# Mutating an antibody against FtsZ

An arginine in a loop of FtsZ, the bacterial cell division protein, marks the site this antibody addresses. Flanked by acidic residues, it faces both chains of the Fv, while a nearby strand offers backbone hydrogen bonds. Every structure and outcome here is a computed prediction, and none comes from an experiment.

Target sequence: MIGMHYGTASVPRSEVLPGTMLQHHGKTYRASANVEKGLYAFNIFEKTIIKSDSVVVLLNERGEPMVH

Starting antibody: VH: QVQLVQSGAEVKKPGASVKVSCKASGYNFTSGALNWMRQAPGQGLEWMGWISLNGTAQKYADKFQGRVTFTLDTSISTAYMELSRLRSDDTAVYYCARPPPGNYSFFAYWGQGTLVTVSS VL: DVVMTQSPLSLPVTLGQPASISCRSSQSAPSRKRRSYLHWYLQKPGQSPQLLIYKLSNRYSGVPDRFSGSGSGTDFTLKISRVEAEDVGVYYCMQSWEAPATFGQGTKLEIK

Here is the predicted structure of the unmutated complex.
Amino acid sequence: MIGMHYGTASVPRSEVLPGTMLQHHGKTYRASANVEKGLYAFNIFEKTIIKSDSVVVLLNERGEPMVH
Amino acid sequence: QVQLVQSGAEVKKPGASVKVSCKASGYNFTSGALNWMRQAPGQGLEWMGWISLNGTAQKYADKFQGRVTFTLDTSISTAYMELSRLRSDDTAVYYCARPPPGNYSFFAYWGQGTLVTVSS
Amino acid sequence: DVVMTQSPLSLPVTLGQPASISCRSSQSAPSRKRRSYLHWYLQKPGQSPQLLIYKLSNRYSGVPDRFSGSGSGTDFTLKISRVEAEDVGVYYCMQSWEAPATFGQGTKLEIK
């Protein structure tokens, strides 16, 4: 289980960097390419494209988006 | 343009509580996190903690754990810091601050500060 | 906690001359993958702090190029190539590589 994050924040999709850990539809993903068509994201099960204006990102203990 | 406007100066007695407000204008209040700092007279700045503006998380510096509470009222784009059981060494200017878009590890936007004086 | 120690604490400077402010941390930033999370702020008289330099050496928007930051390990420096009257105030370094974020005690720059 993920006990290593310190909560979440909403950020504009345009601000999401590659490697950012995010939640989408109750699942955790890692961000990849962020392009006009959307924010590409993946995990070990699947890939998806996020088109919402706002994205829920996981935070580190400093209150910053967690980036891997 | 993002602006952070804080409530006015307060004078309190030891043992009381104070609640400082920080109203955001400009854009998306619910994005990212807001940080609180304080500065005692003639001293440097001290970080107190952060609150996620989506209401899901907060962290308090160990020194303030149990005495400080961060809250939000998103309907009026306002954050609050409440410090209880005040002591004379809590006299300080209190600041809210937030990062710029796209970069979350430093503070680009600061409130004007709120002086809290604790005296008997 | 990471302790940030600034020197000098008081810095009188003649207009047009260079100035240099040092900041030392009690421990190194933890990540080589990123440059140090070390930042510089200026607090002008009667004002809130304003960001000057972020992540060691990057000038924030609107900051004149006479300001530069550098450093490695535990030793960090802010330089002003030619001091102007508007540069008066208290300069703070801040580390944000570890919670809690911590500031130096400040360096007061004055025109003599």
């Amino acid at each position: 289980m993920i006990g290593m994050h310190y909560g979440t924040a909403s950020v504009p999709r345009s601000e999401v960097l590659p490697g950012t850990m995010l939640q989408h539809h109750g699942k955790t993903y890692r961000a990849s390419a962020n392009v006009e068509k959307g924010l590409y994201a993946f995990n070990i099960f699947e890939k998806t494209i996020i088109k919402s204006d706002s994205v829920v990102v996981l935070l580190n203990e400093r209150g910053e988006p967690m980036v891997h | 343009q993002v602006q952070l406007v804080q409530s006015g100066a307060e004078v309190k007695k030891p043992g009381a509580s104070v609640k400082v407000s920080c109203k955001a204008s400009g854009y998306n209040f619910t994005s990212g996190a807001l940080n609180w700092m304080r500065q005692a007279p003639g001293q440097g700045l001290e970080w107190m903690g952060w609150i996620s503006l989506n209401g899901t998380a907060q962290k308090y510096a160990d020194k303030f754990q149990g005495r400080v509470t961060f809250t939000l009222d998103t309907s009026i784009s306002t954050a609050y810091m409440e410090l209880s059981r005040l002591r004379s060494d809590d006299t300080a200017v209190y600041y809210c601050a937030r990062p710029p878009p796209g970069n979350y590890s430093f503070f680009a936007y600061w409130g004007q500060g709120t002086l809290v004086t604790v005296s008997s | 906690d990471v302790v940030m120690t600034q020197s000098p604490l008081s810095l009188p400077v003649t207009l047009g001359q260079p100035a240099s402010i040092s900041c030392r941390s009690s421990q190194s930033a933890p990540s080589r993958k990123r440059r140090s999370y070390l930042h510089w702020y200026l607090q002008k008289p009667g004002q809130s702090p304003q960001l000057l330099i972020y992540k060691l050496s990057n000038r924030y928007s609107g900051v004149p190029d006479r300001f530069s930051g550098s450093g490695s390990g535990t030793d960090f420096t802010l330089k002003i190539s030619r001091v102007e009257a508007e540069d008066v105030g208290v300069y703070y370094c801040m580390q944000s590589w570890e919670a809690p974020a911590t500031f130096g005690q400040g360096t007061k720059l004055e025109i003599k």

Antibody residues are labelled heavy or light and numbered sequentially along each chain. Each trial is built on the running best, initially the starting antibody, and compared with it.

1. Problem: Heavy G32, in CDR-H1, makes a backbone-to-backbone hydrogen bond with target S10. What does heavy G32→F do? Solution: It is predicted to diminish binding. The variant has no reliable pose, but a plausible reason is that a phenyl ring cannot fit where two backbones meet.

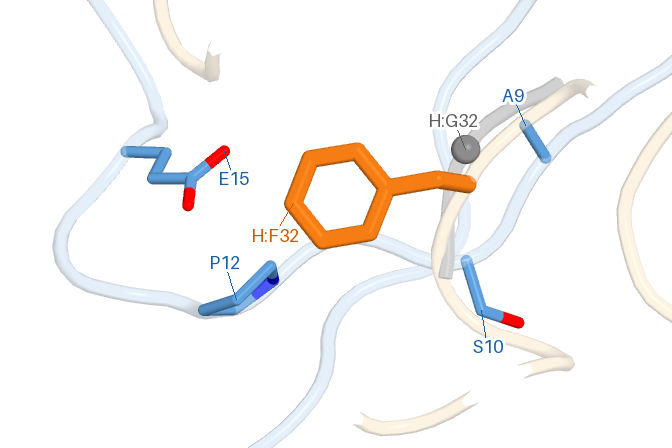
Heavy G32→F, overlaid on the earlier pose near target A9, S10, P12 and E15, with the old residue gray, the new one orange and the target blue. Throughout, dashed lines are the polar contacts of just the one model drawn; the description keeps to bonds found in a majority of the models.

2. Problem: In CDR-H2, heavy S52 hydrogen-bonds to the backbone of target T8. How does heavy S52→R fare? Solution: Computed binding goes down. The new contacts are uncertain, though arginine is probably too long to replace a small hydroxyl held against the strand.

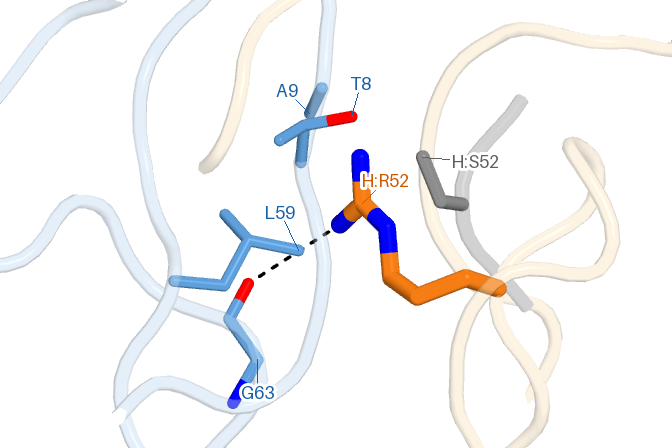
Heavy S52→R with target T8, A9, L59 and G63.

3. Problem: What if heavy T30→Q, at a CDR-H1 residue that only grazes target S10, accompanies heavy S52→Y, at the serine bonded to target T8? Solution: The pair is disfavored by the calculation, and no dependable complex emerges. Tyrosine may crowd the strand, but the two effects cannot be separated.

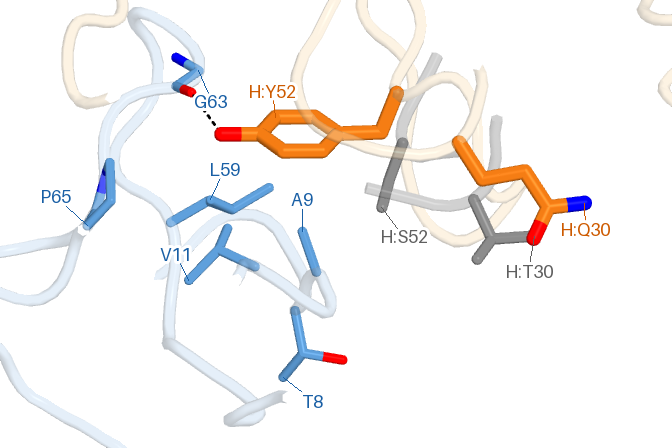
Heavy T30→Q and S52→Y with target T8, A9, V11 and L59.

4. Problem: Heavy Y104, in CDR-H3, lies against target V11, E64 and P65 and hydrogen-bonds to target E15. What follows from heavy Y104→N? Solution: Predicted affinity is lower, and the antibody's placement is unclear. Asparagine stays polar but probably lacks the surface to cover this patch.

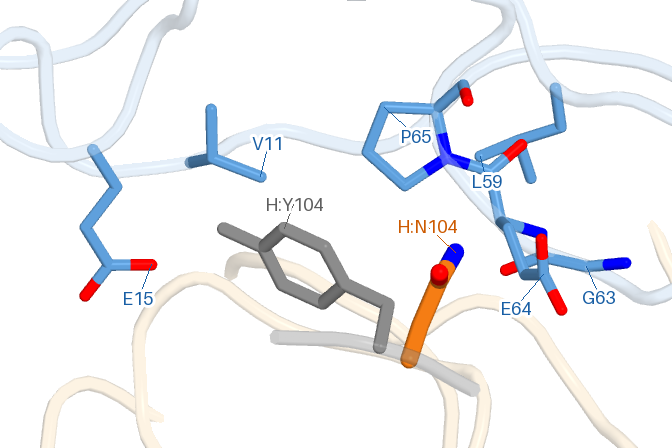
Heavy Y104→N, overlaid on the earlier pose near target V11, E15, E64 and P65.

5. Problem: Heavy Y104→L puts an aliphatic side chain where the ring meets target V11, E64 and P65. How does that compare? Solution: The modelled interface deteriorates, leaving no trustworthy contacts to inspect. Together with the asparagine result, this suggests that tyrosine's broad, flat shape matters beyond polarity or hydrophobicity alone.

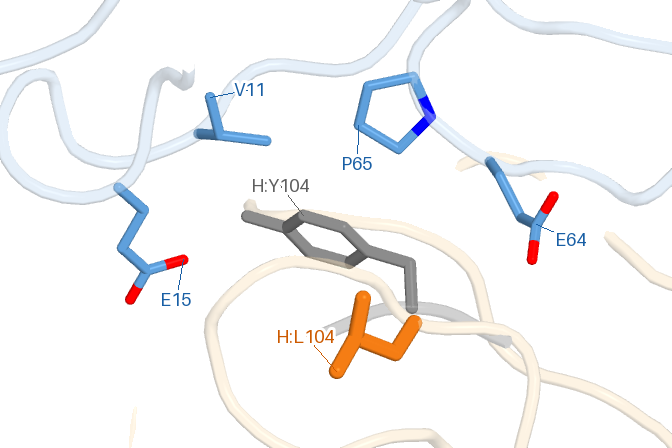
Heavy Y104→L with target V11, E15, E64 and P65.

6. Problem: Heavy S52→N swaps the hydroxyl that bonds to target T8's backbone for an amide. What is the effect? Solution: The calculation disfavors it and settles on no clear pose. An amide can hydrogen-bond, but its extra size may spoil the geometry here.

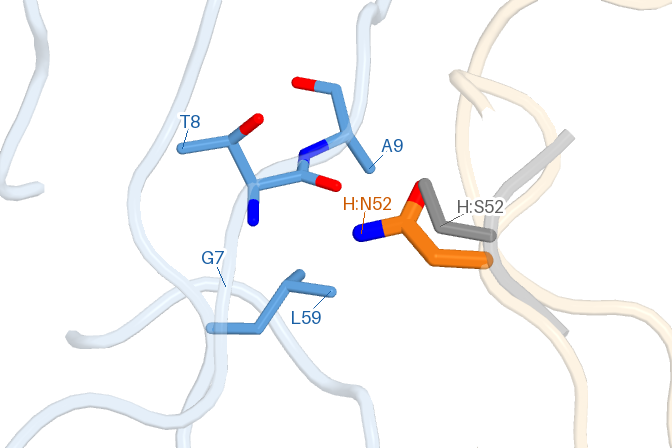
Heavy S52→N, overlaid on the earlier pose near target G7, T8, A9 and L59.

7. Problem: Light K33, in CDR-L1, has no lasting target contact, while light S96, in CDR-L3, hydrogen-bonds through its backbone to target R62. What do light K33→P and S96→N do together? Solution: Predicted affinity is essentially unchanged, so neither is kept. Light P33 still lacks a steady contact, and light N96 retains the bond, presumably because it does not involve the side chain.

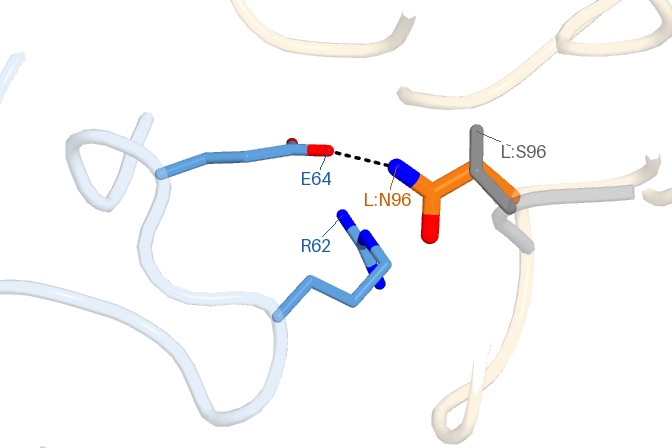
Light S96→N with target R62 and E64.

8. Problem: Heavy N54, in CDR-H2, rests against target A9. What comes of heavy N54→S? Solution: This mutation is predicted to diminish binding. With the pose unresolved, one guess is that the shorter serine gives up contact with the strand.

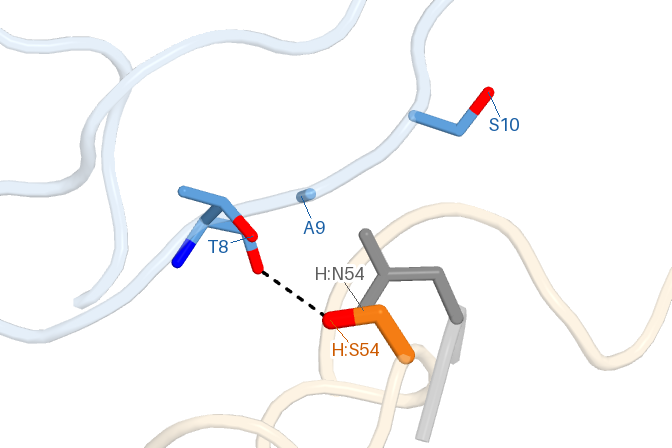
Heavy N54→S with target T8, A9 and S10.

9. Problem: Heavy S31, in CDR-H1, hydrogen-bonds to target S10's backbone, and heavy S105, in CDR-H3, brushes target E64. How do heavy S31→E and S105→E fare together? Solution: Computed binding goes down, and the contacts cannot be assigned. Added negative charge may be repelled by this acidic site, although neither mutation can be singled out.

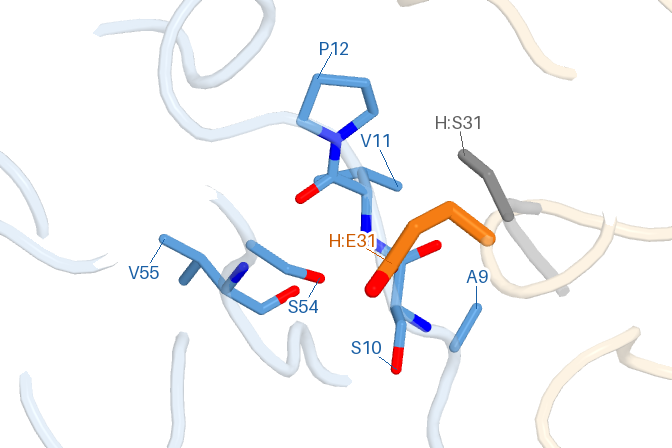
Heavy S31→E, overlaid on the earlier pose near target S10, V11, P12 and S54.

10. Problem: Heavy W50, in CDR-H2, sits against target Y6, L59, R62 and G63 and hydrogen-bonds to target E61's backbone. What about heavy W50→F? Solution: Predicted affinity is lower, with no well-defined complex. Phenylalanine has a smaller ring and lacks the indole NH donor, so both packing and hydrogen bonding probably suffer.

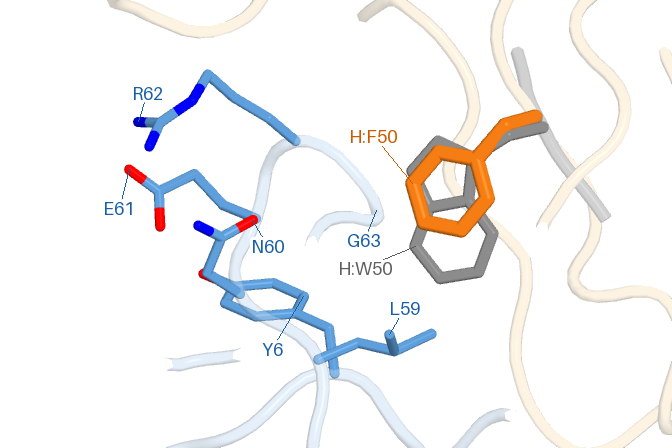
Heavy W50→F with target Y6, L59, E61, R62 and G63.

11. Problem: Heavy T56, in CDR-H2, hydrogen-bonds to target T8's backbone and side chain, while the backbone of heavy G102, in CDR-H3, bonds to target E15. What happens with heavy T56→K plus G102→I? Solution: The modelled interface deteriorates and its arrangement becomes uncertain. Lysine may overshoot its partner, or isoleucine may strain a loop shape that glycine allows.

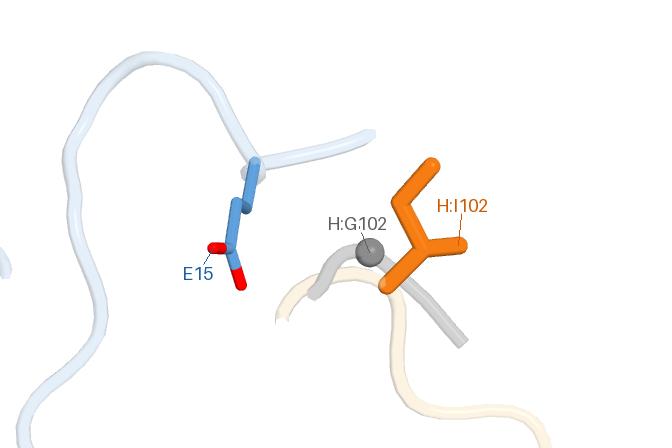
Heavy G102→I, overlaid on the earlier pose near target E15.

12. Problem: Heavy P101, in CDR-H3, makes only glancing contact with target E15. What does heavy P101→I change? Solution: It is disfavored by the calculation, which yields no firm pose. The contacts do not explain this, though proline may help shape the loop.

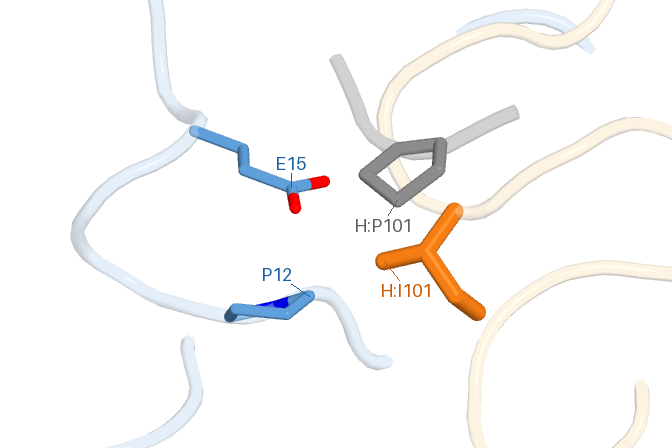
Heavy P101→I with target P12 and E15.

13. Problem: Heavy S31→L and S52→F replace the hydroxyls bonded to the backbones of target S10 and T8, respectively. How does this hydrophobic pair do? Solution: It is predicted to diminish binding, and its placement is unreliable. Earlier results at heavy position 52 make phenylalanine a suspect, but leucine's share is unknown.

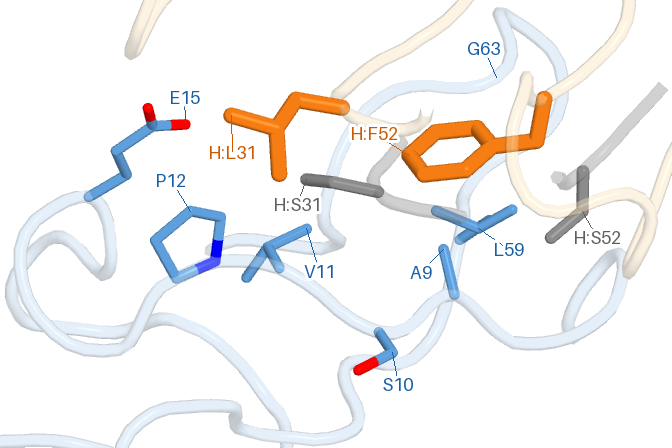
Heavy S31→L and S52→F with target A9, S10, V11, P12 and L59.

14. Problem: Heavy S52→T keeps a hydroxyl at the position bonded to target T8's backbone and adds a methyl. What results? Solution: Computed binding goes down, without a convincing pose. Even one added methyl seems too much, suggesting a very close fit around serine.

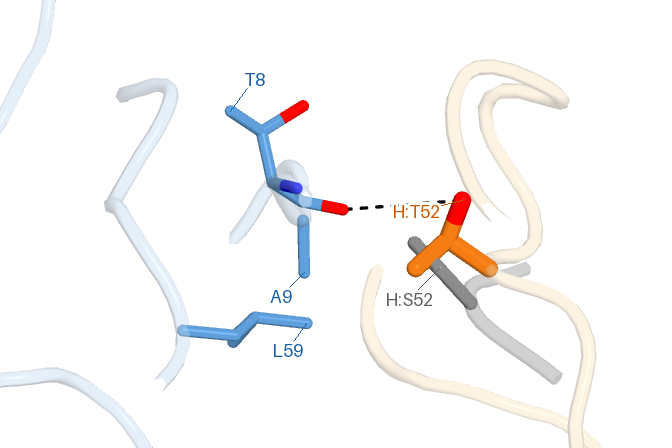
Heavy S52→T with target T8, A9 and L59.

15. Problem: Light A99, in CDR-L3, leans on target E61. What is the effect of light A99→V? Solution: Predicted affinity is higher, and this variant becomes the running best. Valine contacts both target E61 and R62, and heavy W50 gains packing against target E61, although light S96 loses its bond to target R62. The branched side chain probably covers more of the nonpolar stems of these charged residues.

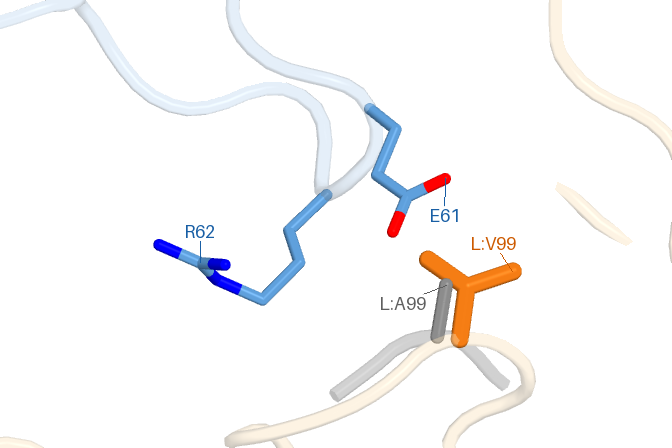
Light A99→V with target E61 and R62.

16. Problem: Heavy S31→Y puts an aromatic ring in place of the serine bonded to target S10's backbone. How does it fare? Solution: It is predicted to boost binding and joins light V99 in the running best. The hydrogen bond is gone, but tyrosine spreads across target S10, V11, P12 and S54. That broader contact likely outweighs the loss.

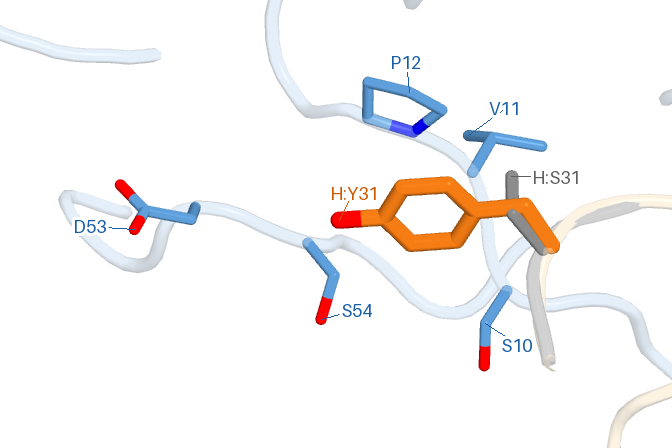
Heavy S31→Y with target S10, V11, P12, D53 and S54.

17. Problem: Heavy A33, in CDR-H1, has no consistent target contact, and heavy T56 hydrogen-bonds to target T8's backbone and side chain. What do heavy A33→V and T56→N do together? Solution: The modelled interface improves, and both enter the running best. Heavy V33 just reaches target L59 and G63, while heavy N56 keeps only the side-chain bond to target T8. Hydrogen bonds from heavy N54 to target T8 and from heavy S105 to target E64 also disappear. Valine may fill a gap, but the contacts do not clearly explain the gain, and neither mutation can be credited alone.

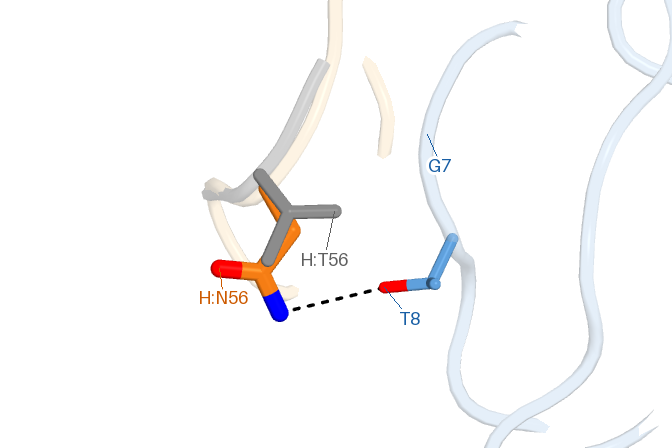
Heavy T56→N with target G7 and T8.

The overall best carries light A99→V and heavy S31→Y, A33→V and T56→N. Its predicted affinity is far higher than the starting antibody's, and its interface is modelled with confidence.

Final antibody: VH: QVQLVQSGAEVKKPGASVKVSCKASGYNFTYGVLNWMRQAPGQGLEWMGWISLNGNAQKYADKFQGRVTFTLDTSISTAYMELSRLRSDDTAVYYCARPPPGNYSFFAYWGQGTLVTVSS VL: DVVMTQSPLSLPVTLGQPASISCRSSQSAPSRKRRSYLHWYLQKPGQSPQLLIYKLSNRYSGVPDRFSGSGSGTDFTLKISRVEAEDVGVYYCMQSWEVPATFGQGTKLEIK

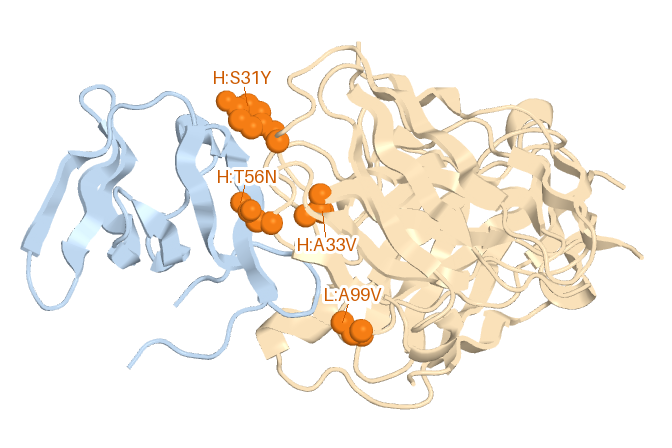
The final complex, with FtsZ pale blue, the antibody pale orange and side chains that differ from the start as orange spheres.

Along the target strand from G7 to P12, the predictions favor small residues at the closest approaches: glycine at heavy 32 and serine at heavy 52. Asparagines at heavy 54 and 56 supply hydrogen bonds, with the latter supported only alongside valine at heavy 33. Heavy 31 has room for a tyrosine lying across the strand.

Around the target's R62 loop, they favor tryptophan at heavy 50, tyrosine at heavy 104 and valine at light 99. In the final model, heavy K59 adds a salt bridge to target E61, and the backbone of heavy G102 holds target E15. The calculations argue against bulk at heavy 32 or 52, against smaller side chains at heavy 50, 54 or 104, and against swapping heavy P101 for isoleucine. More tentatively, they also discourage adding negative charge opposite this acidic surface.